# Minibinder design against a Bacteroidota PepSY-like protein

The target was a beta-lactamase-inhibitor-like PepSY-like domain-containing protein from Bacteroidota.

Target sequence: MNNFVKRVIEGNGITPPIICLNAFNSNFNDTINVEWFDRADHFEAIFYKDNLEHIAIFDLSGSLVEYKLFLPVEFLPEAIKTYLESKGEIMNSVLINKGNTIEYEVIVRDANFTRYLILLSDLGKVIEEKKL

Starting binder sequence: GEVDLDLDDLDEDSLANFGLVERVADRIMEVIRELFGDDPRYSEEFFDDLRFRVMRHVRRVKREAIRKGATIEAFKAEMREFAKLLVEVMRE

Predicted structure:
Amino acid sequence: MNNFVKRVIEGNGITPPIICLNAFNSNFNDTINVEWFDRADHFEAIFYKDNLEHIAIFDLSGSLVEYKLFLPVEFLPEAIKTYLESKGEIMNSVLINKGNTIEYEVIVRDANFTRYLILLSDLGKVIEEKKL
Amino acid sequence: GEVDLDLDDLDEDSLANFGLVERVADRIMEVIRELFGDDPRYSEEFFDDLRFRVMRHVRRVKREAIRKGATIEAFKAEMREFAKLLVEVMRE
Repeated sequence: MNNFVKRVIEGNGITPPIICLNAFNSNFNDTINVEWFDRADHFEAIFYKDNLEHIAIFDLSGSLVEYKLFLPVEFLPEAIKTYLESKGEIMNSVLINKGNTIEYEVIVRDANFTRYLILLSDLGKVIEEKKL
Repeated sequence: GEVDLDLDDLDEDSLANFGLVERVADRIMEVIRELFGDDPRYSEEFFDDLRFRVMRHVRRVKREAIRKGATIEAFKAEMREFAKLLVEVMRE
């Protein structure tokens, strides 16, 4: 019997610390299928909101540190989308909200099927680019 | 018998398709509902919740495949194995 698959069926999340739960409920409403995970140095909530999968990250004191959401390509800022499409086909995009800043983590595939991980600021500045 | 997960229409362009996760998850759920839809152990609420969990897993596998440069065929193989194991667990 495959315990991993069994955990997919039943859910394998934890009961979060109350301080994390309070912070979660203060920051997110209308959420669906919320699962919590203990990652040793932080807590993680994975959930759906507005048909988008979100990952919220809480430090050990219970403060929301950042959240990520899997972003449809049409929700990328136009300048960022245009720049990335000049480099190749967008395969994956993630919005990362760090509180005071928003970043975009995107994977693009060029004409040679070479894949690049590109991290951009919300103003479109390339912060990091890595060949995969 | 077993029900085949039909993924033959997926190609390398599919890995860049943002709708892939929902499409694969829905096909897995179609197989599950065909086999277990009338099984009294499983409510409609169970299947609705399972769909979200399946989507979460499909998205994880897709994202890992994209990051590590895996092919669509490797992705399909993982999805077929996942569906097979899911059916086995649910029969028990």

Every structure and binding outcome described here was computed, not measured.

## 1. R59Y/R60N

R59Y/R60N was predicted to be neutral. In the binder's third helix, Arg59 had made a hydrogen bond to target Tyr48 and a salt bridge to Glu53. Tyrosine lost both but still lay against target Phe70 and gained a hydrogen bond to Asn92, perhaps in compensation. Binder position 60 contributed little contact before or after. The starting sequence remained the working design.

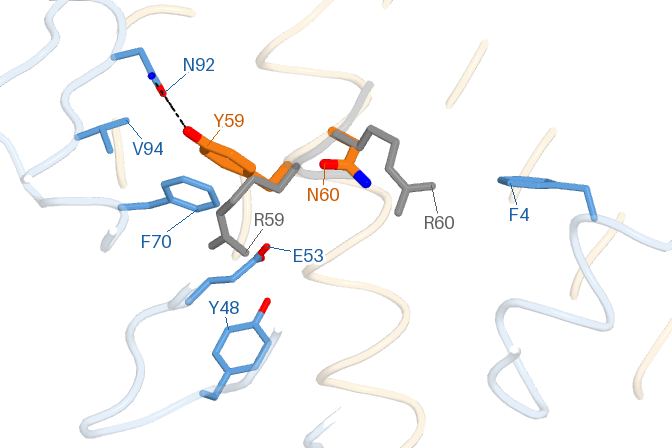
R59Y/R60N near target Tyr48, Glu53, Phe70 and Asn92, with old side chains gray, new ones orange and target residues blue. Dashes in these pictures mark polar contacts in a single prediction; the text goes by what most predictions agree on, which may be fewer bonds.

## 2. F18L/F52G

F18L/F52G scored below the working design. Phe18, in the binder's second helix, had covered target Pro72, Val73, Met91 and Asn92, while Phe52, in the third, had rested on target Ile32, Asn33 and Tyr48. Neither replacement held a steady contact. Lost nonpolar burial probably contributed, though the cost could not be assigned to either mutation.

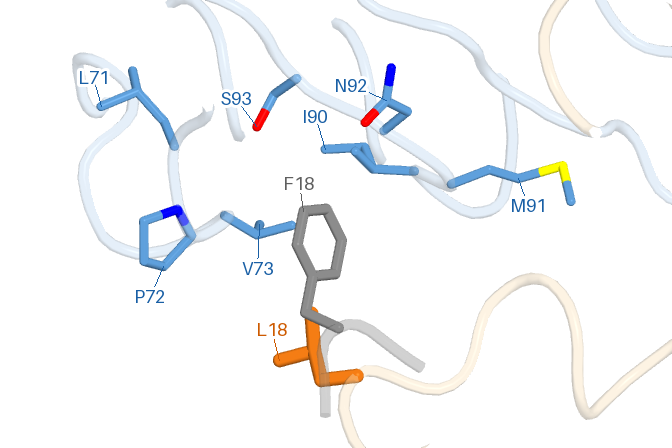
F18L beside target Pro72, Val73, Met91 and Asn92.

## 3. R53Y

R53Y was predicted to impair binding. Arg53, in the binder's third helix, had laid its aliphatic stem against target Val8 and paired its charge with Glu35. The neutral, rigid tyrosine did neither and only grazed target Asn33. The binder shifted position, and its Asp49 and Arg56 each lost a hydrogen bond to that asparagine.

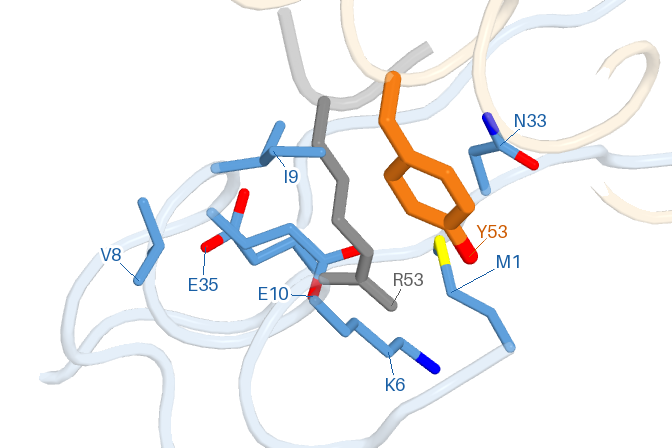
R53Y among target Val8, Ile9, Asn33 and Glu35.

## 4. R53L/L85Y

R53L/L85Y came out behind in the prediction. Leu53 preserved the contact with target Val8 but could not form the salt bridge to Glu35. In the binder's fourth helix, Tyr85 failed to reproduce leucine's packing against target Asn2 and Val5. Either loss could have mattered.

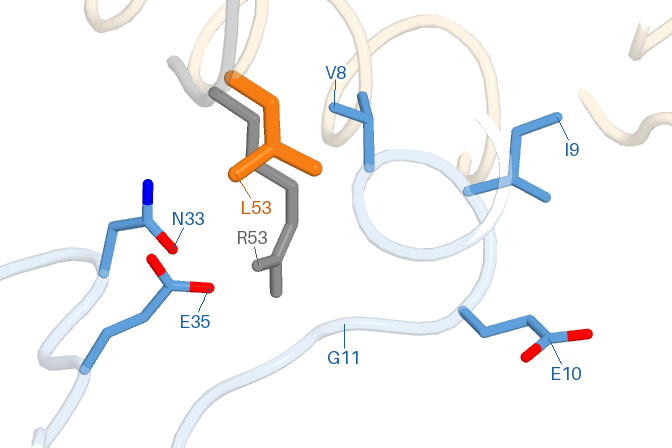
R53L near target Val8, Asn33 and Glu35.

## 5. M55F/L86V

With M55F/L86V, the prediction was essentially unchanged. Phe55, in the binder's third helix, gave up methionine's contact with target Tyr48, suggesting that this contact was dispensable. In the fourth helix, the smaller Val86 still reached the nonpolar side chains of target Val5 and Ile9. The pair was not carried forward.

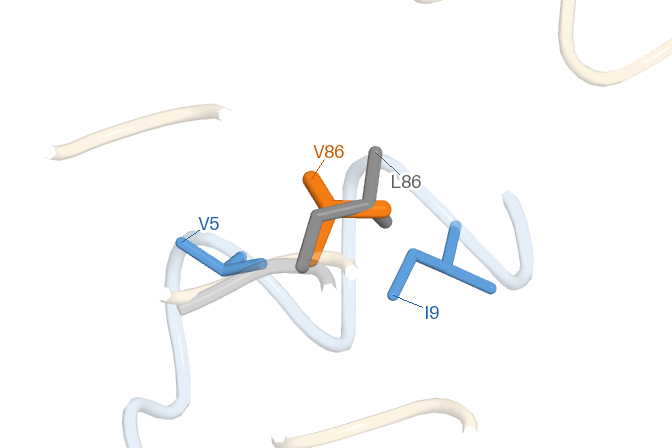
L86V against target Val5 and Ile9.

## 6. R53V

R53V was predicted to be deleterious. Valine still touched target Val8, but the salt bridge to Glu35 disappeared, as did hydrogen bonds from binder Asp49 and Arg56 to target Asn33. This single mutation suggested that nonpolar contact alone could not replace arginine's reach and polar tip.

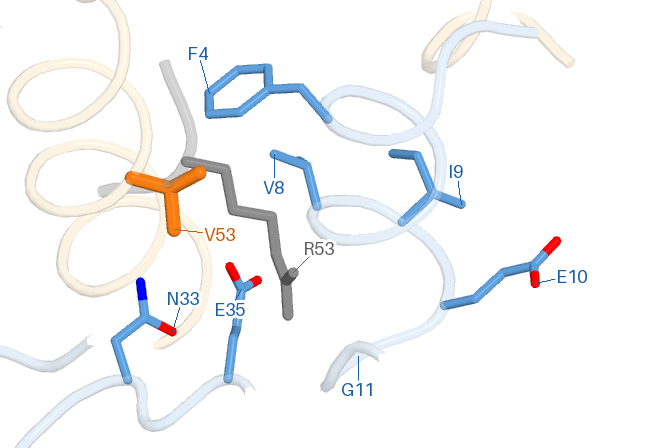
R53V near target Val8, Asn33 and Glu35.

## 7. F52L

F52L scored level with the working design and was not adopted. Leucine retained the phenylalanine's contacts with target Ile32, Asn33 and Tyr48, and the binder backbone at positions 52 and 56 gained hydrogen bonds to Tyr48. A sizeable aliphatic side chain apparently served as well as the ring.

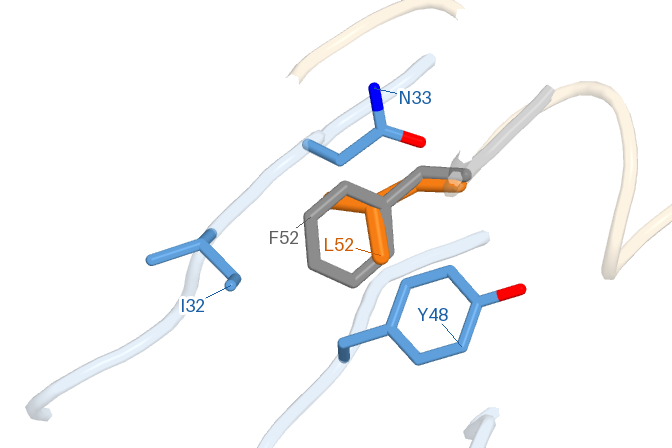
F52L against target Ile32, Asn33 and Tyr48.

## 8. R53F/R60F

The R53F/R60F candidate scored below the working design. Phe53 touched target Val8, Asn33 and Glu35, but offered the carboxylate no countercharge, and Phe60 found no stable partner. Binder Asp49 again lost its hydrogen bond to target Asn33, while Phe82 and Leu86 lost contacts with the target's N-terminal helix. The result matched the other replacements of Arg53, although it did not isolate that position.

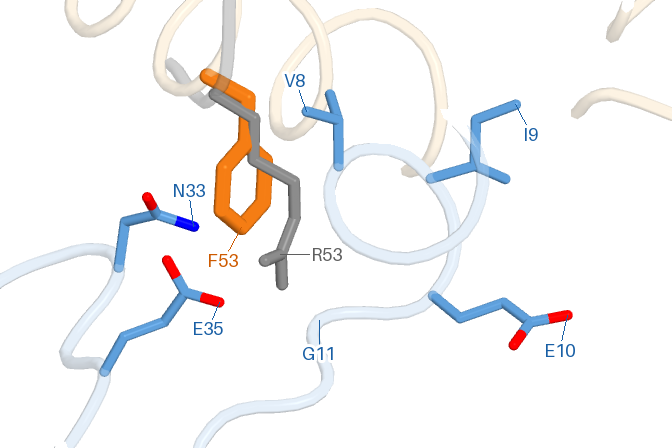
R53F beside target Val8, Asn33 and Glu35.

## 9. F18L/I66N

F18L/I66N was neutral in the prediction and was set aside. Of the phenylalanine's partners, Leu18 kept only target Pro72. Late in the binder's third helix, Ile66 had packed against target Met91 and Ile107. Asparagine left Ile107 but hydrogen-bonded to target Asn92 and the Met91 backbone, and its own backbone remained bonded to Arg115. These polar gains may have offset the reduced packing.

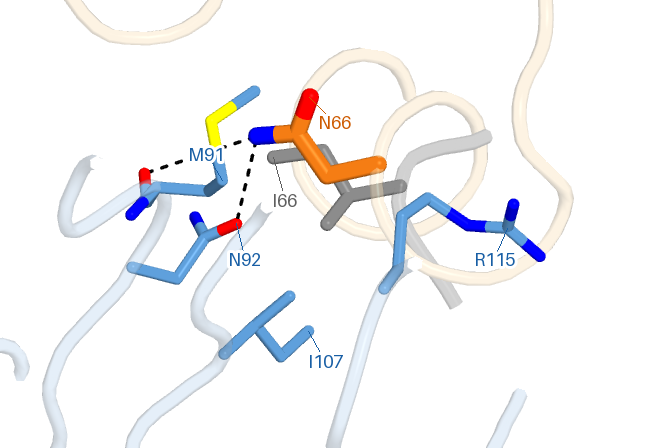
I66N among target Met91, Asn92, Ile107 and Arg115.

## 10. R53M

Binding was predicted to weaken with R53M. Methionine, long and flexible but uncharged, settled against target Ile9 in place of Val8 and Glu35. Binder Asp49 and Arg56 once more lost hydrogen bonds to target Asn33. Arginine's polar end therefore seemed to help hold the neighboring network in place.

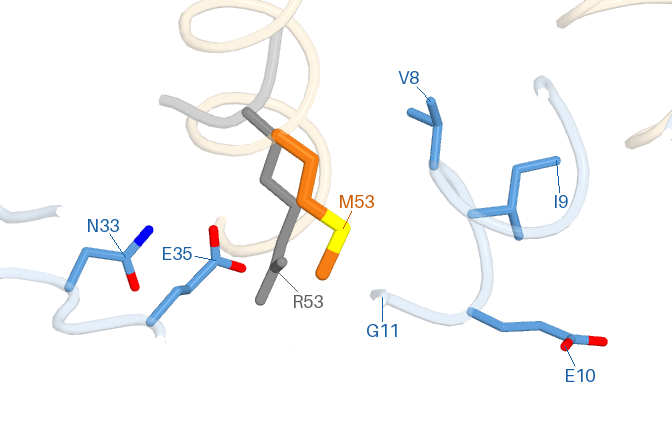
R53M near target Val8, Ile9, Asn33 and Glu35.

## 11. F18V

F18V came out behind the working design in the prediction. The short, branched valine made no lasting contact with the patch around target Pro72 and Met91 that phenylalanine had covered. A new salt bridge between binder Asp13 and target Arg109 apparently did not make up for this.

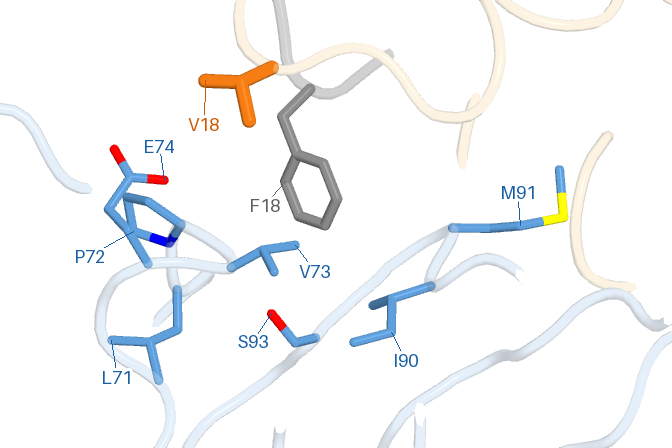
F18V near target Pro72, Val73 and Met91.

## 12. H57L/R59K

H57L/R59K was predicted to be deleterious. In the binder's third helix, Leu57 touched target Phe4 as histidine had. Lys59 stayed beside target Glu53 but lost the salt bridge, the Tyr48 hydrogen bond and the Phe70 contact, while binder Arg63 took over the pairing with Glu53. Since the neutral Tyr59 candidate had kept Phe70, that packing may have mattered more than charge, but H57L could also have contributed.

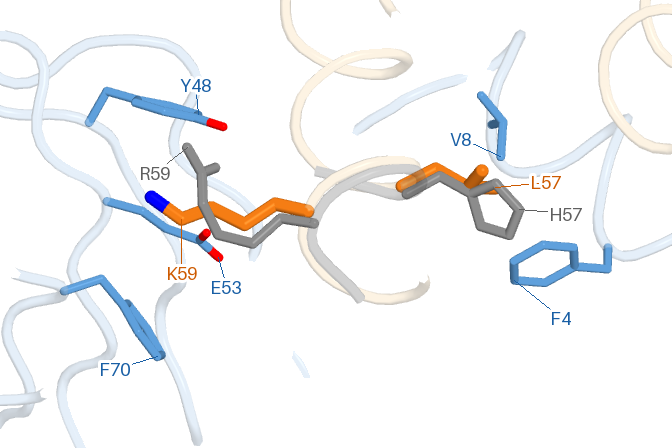
H57L/R59K near target Phe4, Tyr48, Glu53 and Phe70.

## 13. F82Q

F82Q made no clear difference to predicted binding and was not kept. The polar glutamine, in the binder's fourth helix, lost phenylalanine's contact with target Val8. Binder Met90 meanwhile reached target Ile9, so packing along this helix seemed able to redistribute.

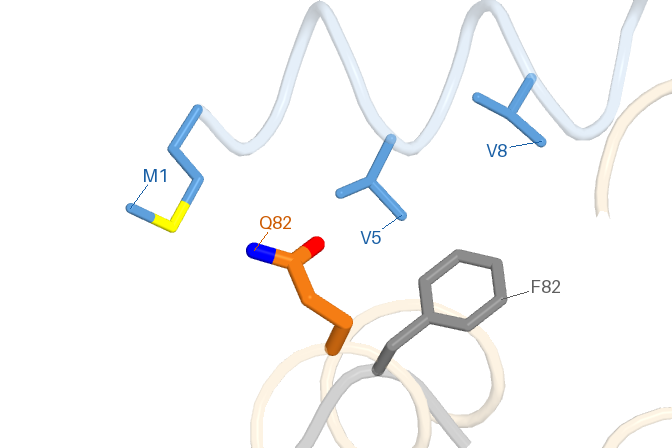
F82Q near target Val5 and Val8.

## 14. A16D/R53S

A16D/R53S scored far below the working design, and no reliable binding arrangement emerged. Ala16, in the binder's first helix, had sat against target Glu89 and Met91, where an aspartate could face charge repulsion. Serine was presumably too short to replace Arg53 at target Val8 and Glu35. Without a dependable structure, both explanations remained tentative.

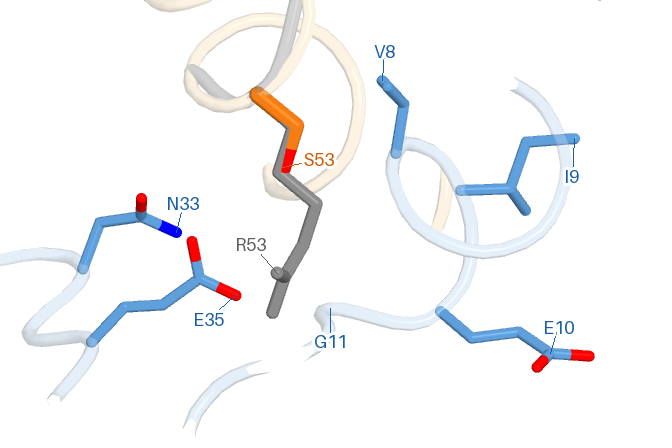
R53S, overlaid on the working design's pose, near target Val8, Asn33 and Glu35.

## 15. F18E

The prediction for F18E was neutral, and Phe18 was retained. Glutamate kept only the contact with target Pro72, so an aromatic ring appeared unnecessary. Across the variants at binder position 18, those touching Pro72 had held level and those losing it had fallen behind, hinting that reaching the proline mattered most.

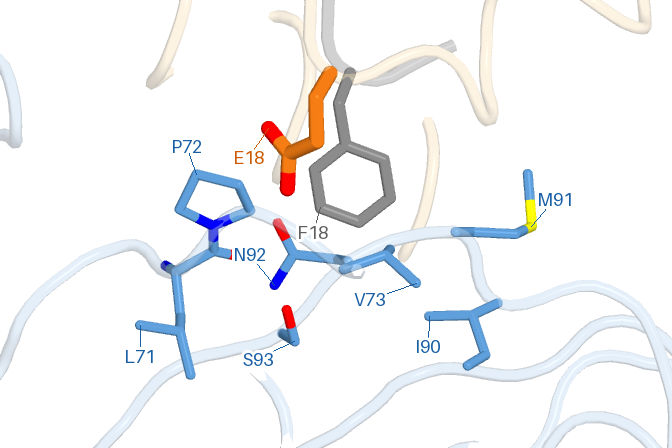
F18E beside target Pro72, Val73, Met91 and Asn92.

## 16. I66L

I66L was predicted to be beneficial and became the working design. Leucine preserved the packing against target Met91 and Ile107 and the binder's backbone hydrogen bond to target Arg115, while adding contact with Asn92. Branching farther from the backbone may have let it fit this surface better, and leucine also generally suits helices better than isoleucine does.

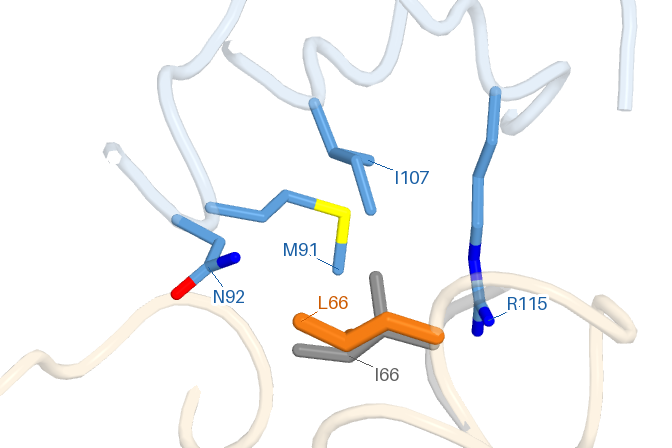
I66L against target Met91, Asn92, Ile107 and Arg115.

## 17. F52Y/R56K

F52Y/R56K scored far above the Leu66 working design and was carried forward. Tyr52 touched target Ile32, Asn33 and Tyr48, just as phenylalanine had. Lys56 kept arginine's salt bridge to target Glu35 and its hydrogen bonds to the Asn33 side chain and the Asn33 and Ile46 backbones, and added packing against Tyr48 and Glu53. Its compact ammonium group may have fitted these oxygen atoms more closely.

Elsewhere, binder Phe18 moved from target Val73, Ile90 and Met91 toward Leu52, Phe70 and Leu71. Neither mutation was tested alone, and the contacts did not fully explain the size of the gain.

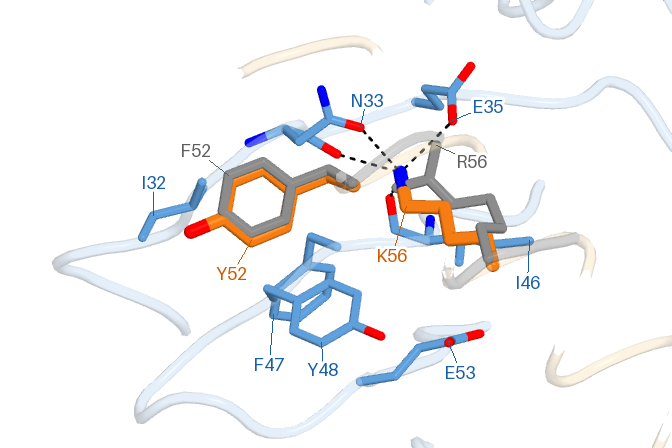
F52Y/R56K among target Ile32, Asn33, Glu35, Ile46, Tyr48 and Glu53.

## The final design and what the predictions favored

The best design carried F52Y/R56K/I66L. It scored far above the starting sequence and had a confidently modelled interface.

Final binder sequence: GEVDLDLDDLDEDSLANFGLVERVADRIMEVIRELFGDDPRYSEEFFDDLRYRVMKHVRRVKREALRKGATIEAFKAEMREFAKLLVEVMRE

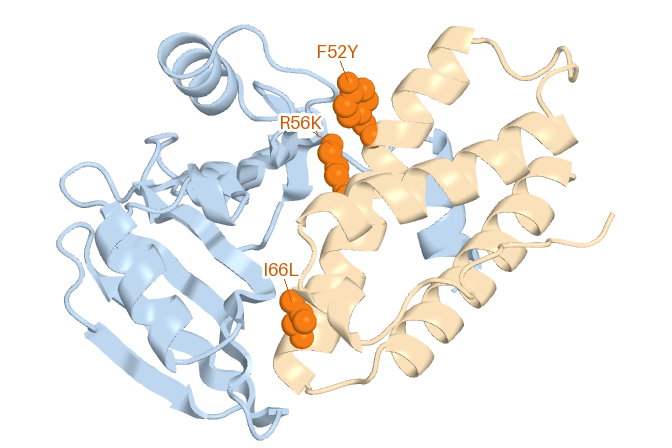
The final complex, with the target pale blue, the binder pale orange and side chains that differ from the start as orange spheres.

The predictions favored a binder whose third helix carried long, positively charged side chains toward the target region around Asn33 and Glu35. Arg53 was the clearest requirement, since every candidate that replaced it fell behind. In the final model it lay against target Glu35 and hydrogen-bonded to the Val8 and Ile9 backbones, while binder Lys56 supplied the salt bridge. Lys56 was favored together with Tyr52, at a position where bulky side chains covered target Ile32 and Tyr48.

Farther along that helix, the preferred arrangement had binder Arg59 against target Phe70 and Glu53, and Leu66 against target Met91 and Asn92, with the nearby binder backbone bonded to target Arg115. Binder position 18 appeared to need a side chain that reached target Pro72. Nonpolar residues at binder positions 85, 86 and 89 covered the target's N-terminal helix around Val5 and Ile9, while positions 55 and 82 tolerated the changes tried.

The predictions argued against uncharged residues at binder position 53 and valine at 18. Asp16, Gly52, Tyr85 and the Leu57/Lys59 pair also warranted caution in the binder, although each appeared only in a double mutant.